The target was a DUF2513 domain-containing protein from Gammaproteobacteria.

Target sequence: MVVNHDCLKCIISAFVSSDKAELSIQELVQEEEVKKYPIEELKFHLNRLSDERWIVSNRANNPYEMYDSTHPAWSVSNWRMSELASQYWEAVNRIAIWEEFKSKTAGESLKFSLELLKGYSKAWIEKKLNESEM

Starting minibinder sequence: LSNENYTREQVLAYYVYMLRKEARAEGRYITEERYRKALKELNLEQLEDMVFLSMLATDADVDEFERFVRQ

Predicted structure:
Amino acid sequence: MVVNHDCLKCIISAFVSSDKAELSIQELVQEEEVKKYPIEELKFHLNRLSDERWIVSNRANNPYEMYDSTHPAWSVSNWRMSELASQYWEAVNRIAIWEEFKSKTAGESLKFSLELLKGYSKAWIEKKLNESEM
Amino acid sequence: LSNENYTREQVLAYYVYMLRKEARAEGRYITEERYRKALKELNLEQLEDMVFLSMLATDADVDEFERFVRQ
């Protein structure tokens, strides 16, 4: 499974739209735009966000536990976004070529995806300048 | 920037200013005309997005933009 930026945006949007500084994962996965994704896809993206410290908790190490073989026990601890997730949210809503970004970053780390977003405008203008040199 | 009513020309002029300043810091000379030609196809919304991403990457602030457009 590779990163689905549509799913990633929905998870981060739940933090951004909340009036609370923190959310439990249990609350997060009940949001209408989040719960439309399959459980395995939510597990994948939440693990990636946690592993790269885009979401963090002071008390829990994992977004969920598997006490039985079929359903995740979603963390009831408080989780918050890091600055990295906030930068992603600010940038990802402003790029003009969303489908190209998703294609270029599907197999990449969240760190690489963020660096690409920050460098987008410079890469675009350099391409246009080179196209006009003839 | 999206919270204010800026003209396309105001945003474009600022973005060209930013790009030229950055290029000179890298030892490059690129004319205003070349940047304006390269950016010709972008509308106001797209130019605002390009400025925002550039400001995010460089930690530039809105105060510099405001001072520039008041001239």

Nothing here was measured; every structure and outcome is a computed prediction.

## Trial 1: S2G and F52I

The starting design served as the first reference. In the binder, S2G changed a loop residue with no steady target contact, and F52I replaced a helix 3 ring that lay against target E90 and R94. All told, the variant was predicted to bind about as before, and it was not kept. I52 touched only R94, while binder L56 gained a contact with E90, which may have compensated for the missing ring.

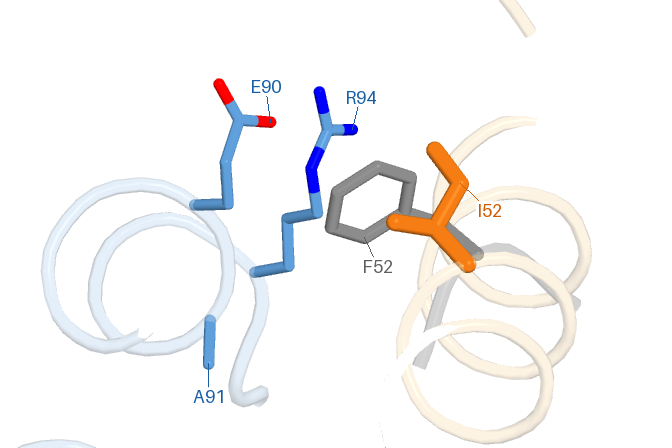
F52I is shown with the old side chain in gray, the new one in orange, and target E90, A91 and R94 in blue. The close-ups each come from a single predicted structure, whose polar contacts are dashed; the text counts only contacts that most of the models share.

## Trial 2: A38Y and A57M

A38Y enlarged a helix 2 alanine that touched target K128, and A57M a helix 3 alanine that touched target K118. With both changes, the binder was expected to bind far less avidly, and the reference stood. No reliable complex emerged. One or both sites may have lacked room for a large side chain.

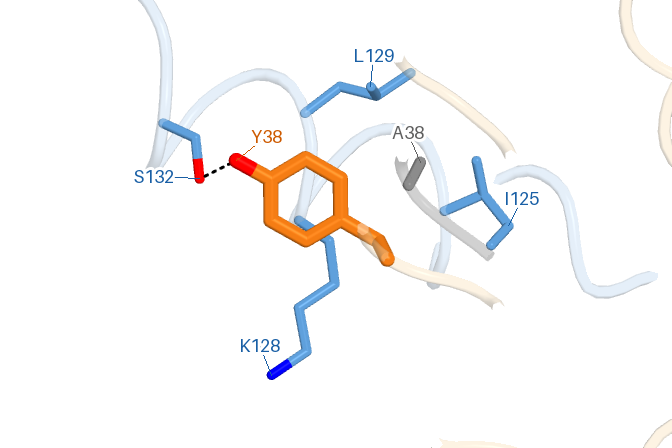
A38Y is shown with target I125, K128, L129 and S132.

## Trial 3: L42Y, E48D and M50W

L42Y altered a loop residue resting on target W124. In helix 3, E48D shortened a side chain that grazed target R94, and M50W replaced one lying against target S121 and W124. Predicted affinity fell, and the changes were dropped. The binder could not be placed with confidence, perhaps because two new aromatic side chains crowded W124.

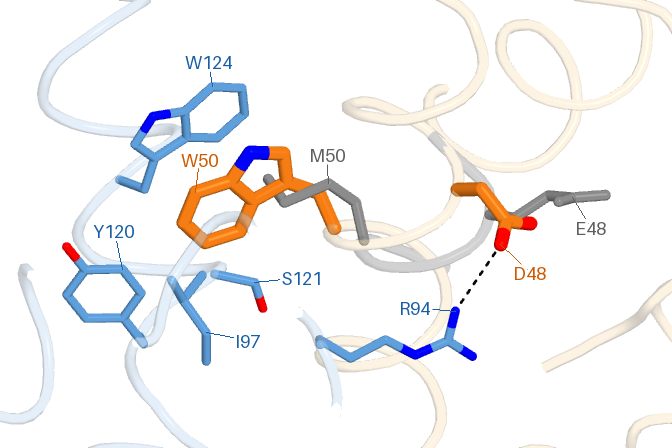
M50W and E48D are shown with target R94, Y120, S121 and W124.

## Trial 4: E26R, A38F and F52Y

E26R reversed a helix 1 charge that formed a salt bridge with target K122. A38F put a ring beside target K128, and F52Y added a hydroxyl to the ring on target E90 and R94. The modelled interface was far worse than that of the reference, which was retained. The binding geometry was uncertain, but repulsion from K122 and crowding at binder position 38 were both plausible causes.

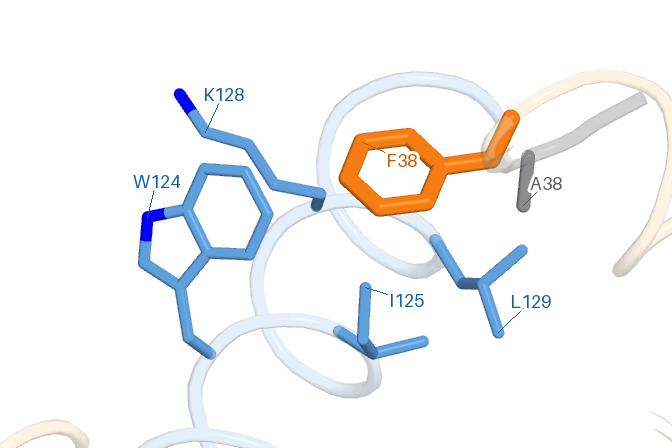
A38F is shown with target W124, I125, K128 and L129.

## Trial 5: A13S and F52W

A13S changed a helix 1 residue with no steady target partner, and F52W enlarged the ring against target E90 and R94. The pair appeared to leave predicted affinity lower and was set aside. No dependable contacts could be assigned. Tryptophan may have fitted poorly, or serine, a weaker helix former than alanine, may have unsettled helix 1.

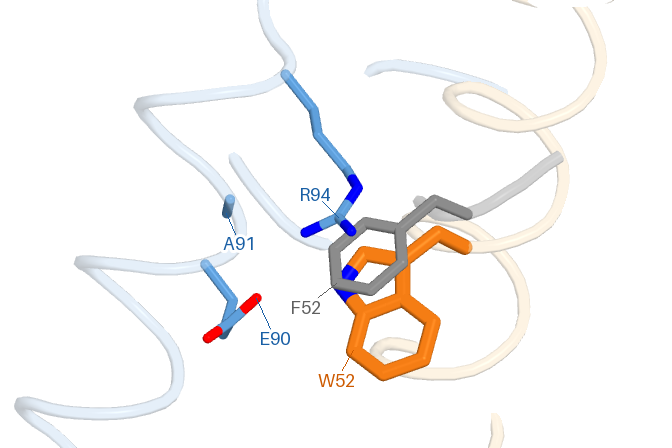
F52W is shown with target E90, A91 and R94.

## Trial 6: L42V, E48L and L53M

L42V shortened the side chain on target W124, and E48L removed a charge at the fringe of target R94. L53M replaced a helix 3 leucine seated against target A91 and Y120. Overall, the variant was predicted to bind much more weakly and was discarded. It had no well-defined position on the target. Valine may have fallen short of W124, or flexible methionine may have filled the leucine's site less snugly.

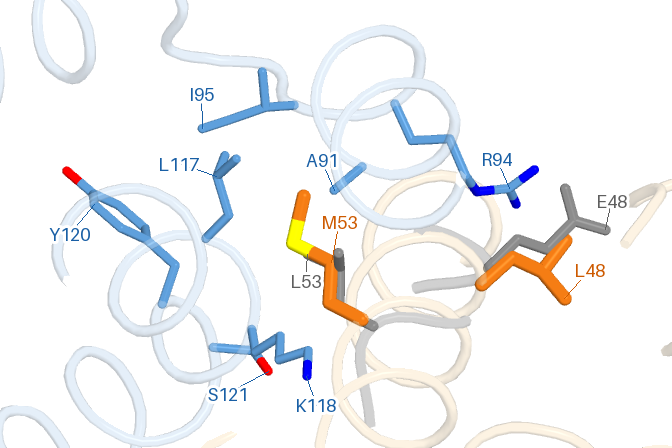
L53M and E48L are shown with target A91, R94, Y120 and their neighbors.

## Trial 7: R28V, F52L and L53F

R28V replaced a loop arginine that formed a salt bridge with target E126. F52L and L53F exchanged adjacent side chains, the first on target E90 and R94, the second on target A91 and Y120. With these changes, binding was expected to be far less avid, so the reference remained. The complex was too uncertain to interpret, though the missing charge pair or extra bulk at binder position 53 could have contributed.

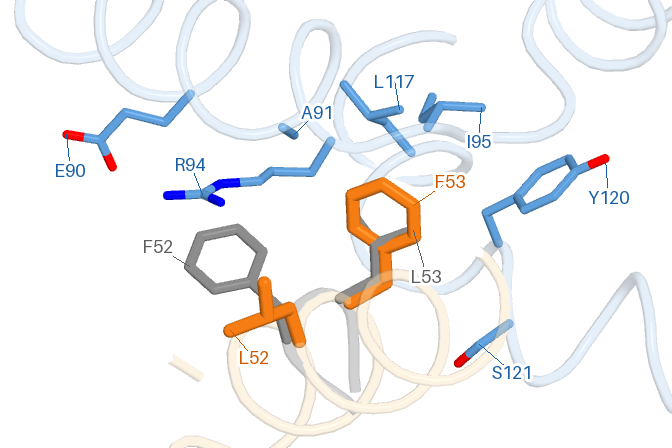
L53F and F52L are shown with target E90, A91, R94, Y120 and their neighbors.

## Trial 8: E26Q and Y35E

E26Q neutralized the partner of target K122, and Y35E replaced a helix 2 ring that covered target I125 and L129. Computed affinity dropped sharply, and neither change was kept. No trustworthy arrangement was found. A carboxylate is costly to bury against aliphatic side chains, and losing the salt bridge may have added to that cost.

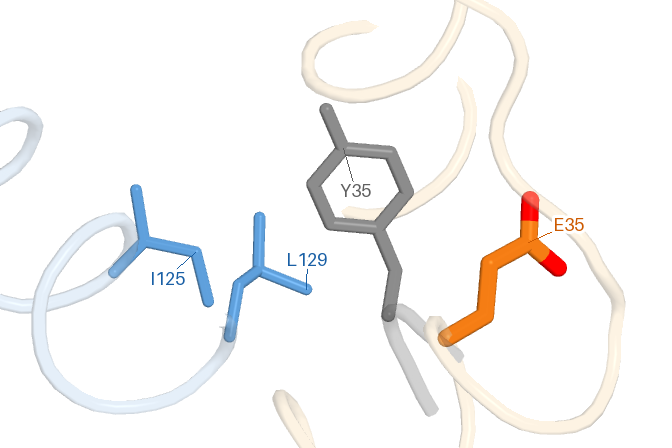
Y35E is shown with target I125 and L129, with the variant laid onto the reference's pose.

## Trial 9: L19I and A38D

L19I reshaped a helix 1 side chain touching target I125, and A38D introduced an acid where alanine met target K128. The predicted interface was much poorer than the reference's, and the pair was rejected. The model gave no reliable placement. Although aspartate can pair with lysine, here it may have been pressed against nearby hydrophobic residues; isoleucine's branching could also have disturbed the packing.

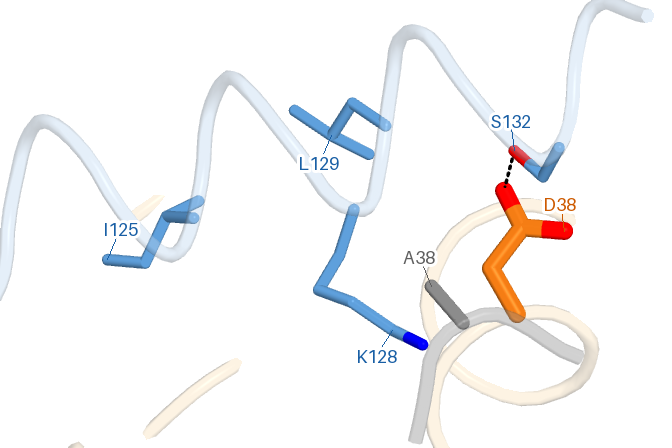
A38D is shown with target I125, K128, L129 and S132.

## Trial 10: F52E and L53S

F52E put an acid in place of the ring on target E90 and R94, and L53S put a small polar group in place of the leucine on target A91 and Y120. Together they seemed to lower modelled affinity, and the reference stayed. The new contacts were unresolved, but helix 3 had probably lost useful hydrophobic surface.

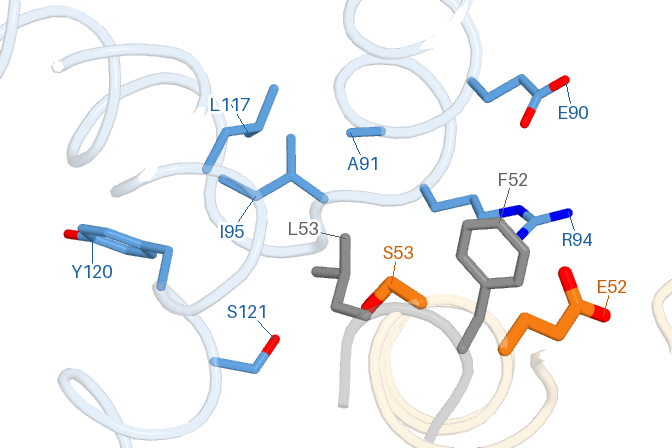
L53S and F52E are shown with target E90, A91, R94, Y120 and their neighbors.

## Trial 11: F52M and L53V

F52M and L53V offered nonpolar replacements at the same sites, facing target E90 and R94 and target A91 and Y120 respectively. All told, the variant was predicted to bind far more weakly and was not adopted. Its placement was doubtful. Valine is shorter than leucine and less suited to a helix, so hydrophobicity alone may not have sufficed.

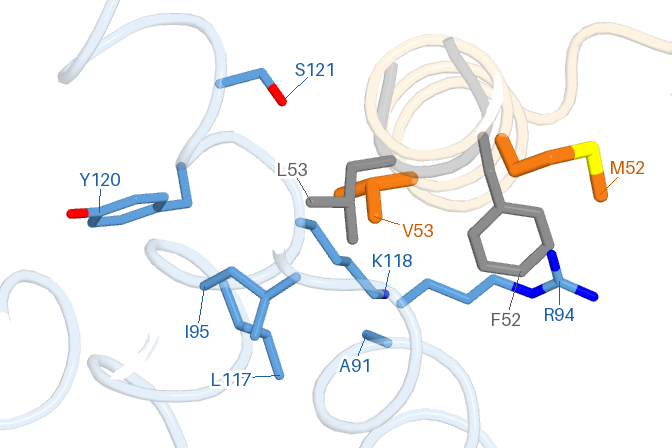
L53V and F52M are shown with target A91, R94, Y120 and their neighbors.

## Trial 12: N3K, F52W and S54D

N3K changed a loop residue without a steady target contact, F52W enlarged the ring on target E90 and R94, and S54D charged a helix 3 position that brushed target S121. With all three, the binder was expected to bind less avidly, and none was kept. No convincing complex formed in the model. Trial 5 had also cast suspicion on F52W, but neither trial isolated it.

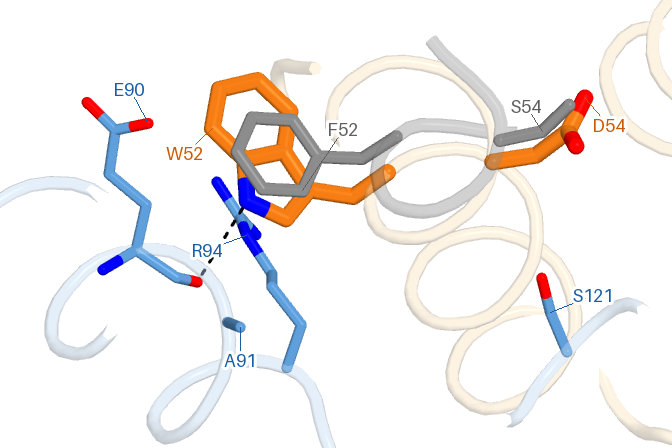
F52W and S54D are shown with target E90, A91, R94 and S121.

## Trial 13: S2G, L39A and F52I

S2G, away from the target, and F52I, beside target E90 and R94, returned together with L39A, which trimmed a helix 2 leucine lying on target I125. Predicted affinity climbed, and this variant became the reference.

I52 kept the R94 contact, and A39 only grazed I125. Binder A38 now reached I125, and binder Y15 formed hydrogen bonds to target S121, including its backbone, while binder R34 lost its hydrogen bond to the backbone of target L129. Because the other two changes had been about neutral in trial 1, the gain pointed to L39A, at least in their company. Removing bulk may have let the neighboring residues settle closer to the target.

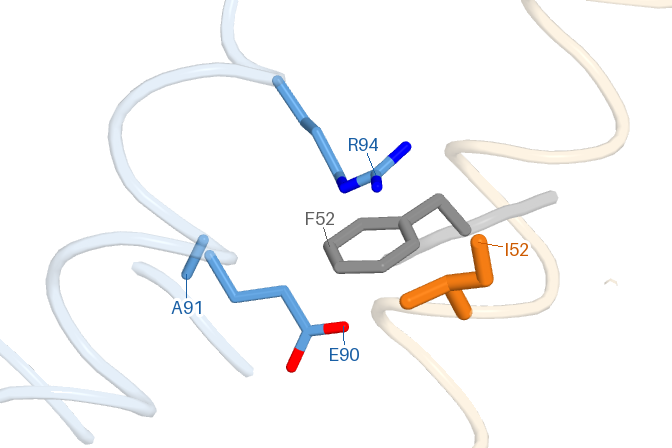
F52I is shown with target E90, A91 and R94.

## Trial 14: Q46E and S54Q

In helix 3, Q46E charged a position with no steady target contact, and S54Q replaced a serine that, in the new reference, hydrogen-bonded to target S121. The modelled interface was better than that of the reference, and both changes were carried forward. E46 still had no target partner, and Q54 only skimmed target S121 and K122, so the contacts did not explain the gain.

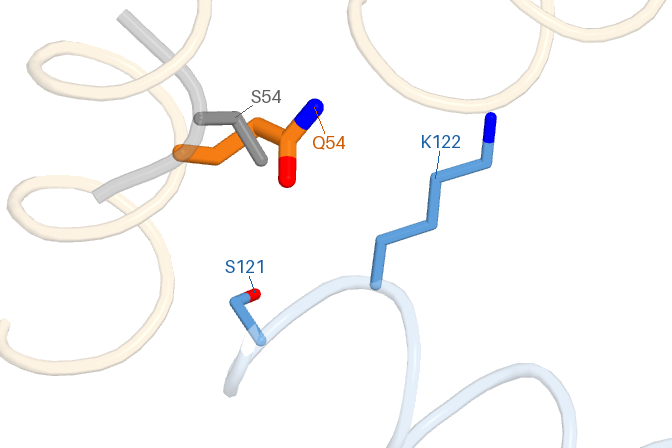
S54Q is shown with target S121 and K122.

## Trial 15: Y15I, L53K and Q54V

Y15I replaced the helix 1 tyrosine hydrogen-bonded to target S121. L53K charged the position against target A91, R94 and Y120, and Q54V replaced the glutamine near target S121 and K122. These changes appeared to leave predicted affinity far lower and were abandoned.

The binder shifted on the target. I15 made no steady contact, K53 lay against target R94, S121, W124 and I125, and V54 met I125. Binder L56, A57 and D59 gained contacts with target Q87, K122 and K118 respectively, the last a salt bridge. However, binder I30 left target L129, and binder Y35 and A38 left I125. The new contacts probably could not repay the lost hydrogen bonds and hydrophobic packing.

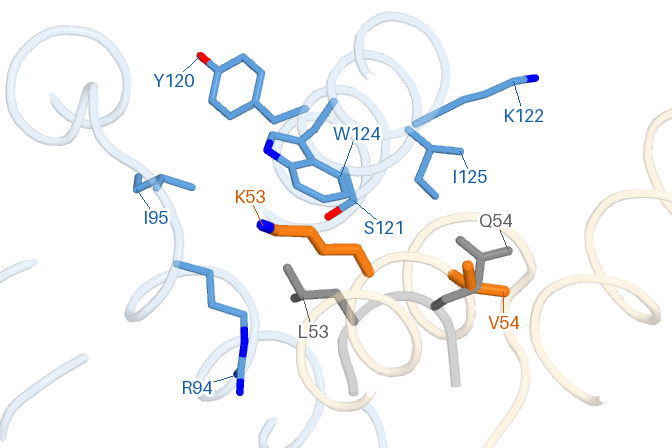
L53K and Q54V are shown with target R94, Y120, S121, K122, W124 and I125.

## Trial 16: E4K and E64D

E4K reversed a charge in the binder's N-terminal loop, and E64D shortened an acid in helix 4; neither glutamate had a steady target contact. On balance, the variant was predicted to bind more strongly, and it became the reference. The new side chains also lacked steady contacts, although binder L56 gained one with target Q87. Any effect was presumably indirect, and the contacts did not reveal its cause.

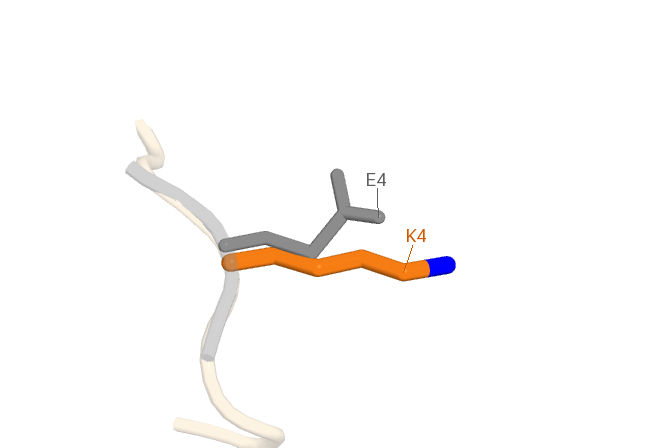
E4K is shown, with no target residue close enough to be drawn.

## What the target favored

The design from trial 16 was the best overall and was predicted to bind far better than the start, with a confidently modelled interface. It carried S2G, E4K, L39A, Q46E, F52I, S54Q and E64D.

Final sequence: LGNKNYTREQVLAYYVYMLRKEARAEGRYITEERYRKAAKELNLEELEDMVILQMLATDADVDDFERFVRQ

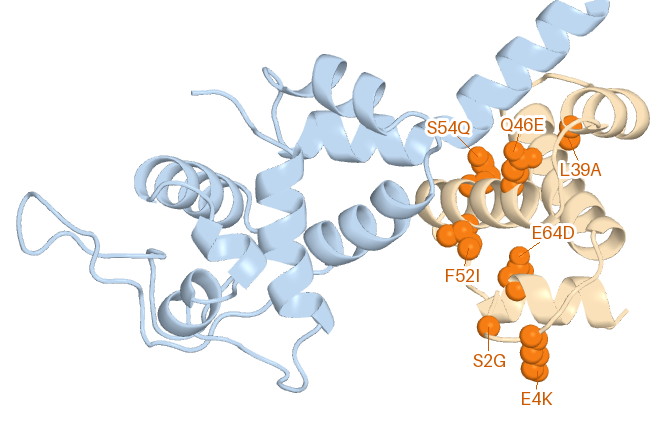
The final complex is shown with the target in pale blue, the binder in pale orange, and side chains that differ from the start as orange spheres.

The predictions favored nonpolar cover for target W124, I125 and L129, supplied by binder L19, I30, Y35, A38, L42 and M50, with small side chains at positions 38 and 39. Along binder helix 3, L53 sat against target A91, R94 and Y120, supported by L56 on target Q87, E90 and A91 and by A57 on target K118. Position 52 accepted phenylalanine or isoleucine.

Polar partners completed the interface. Binder Y15 hydrogen-bonded to target S121. The binder's acids met the target's bases, E22 and E26 with K122, E41 with K128, and D49 with R94, while binder R28 and R34 paired with target E126 and E133.

The predictions disfavored variants with bulk or charge at binder position 38, an acid at 35, tryptophan at 52, replacements for L42 or L53, or loss of the salt bridges at 26 and 28. Those changes always came with others, so each is a caution about a position and not a proven individual effect.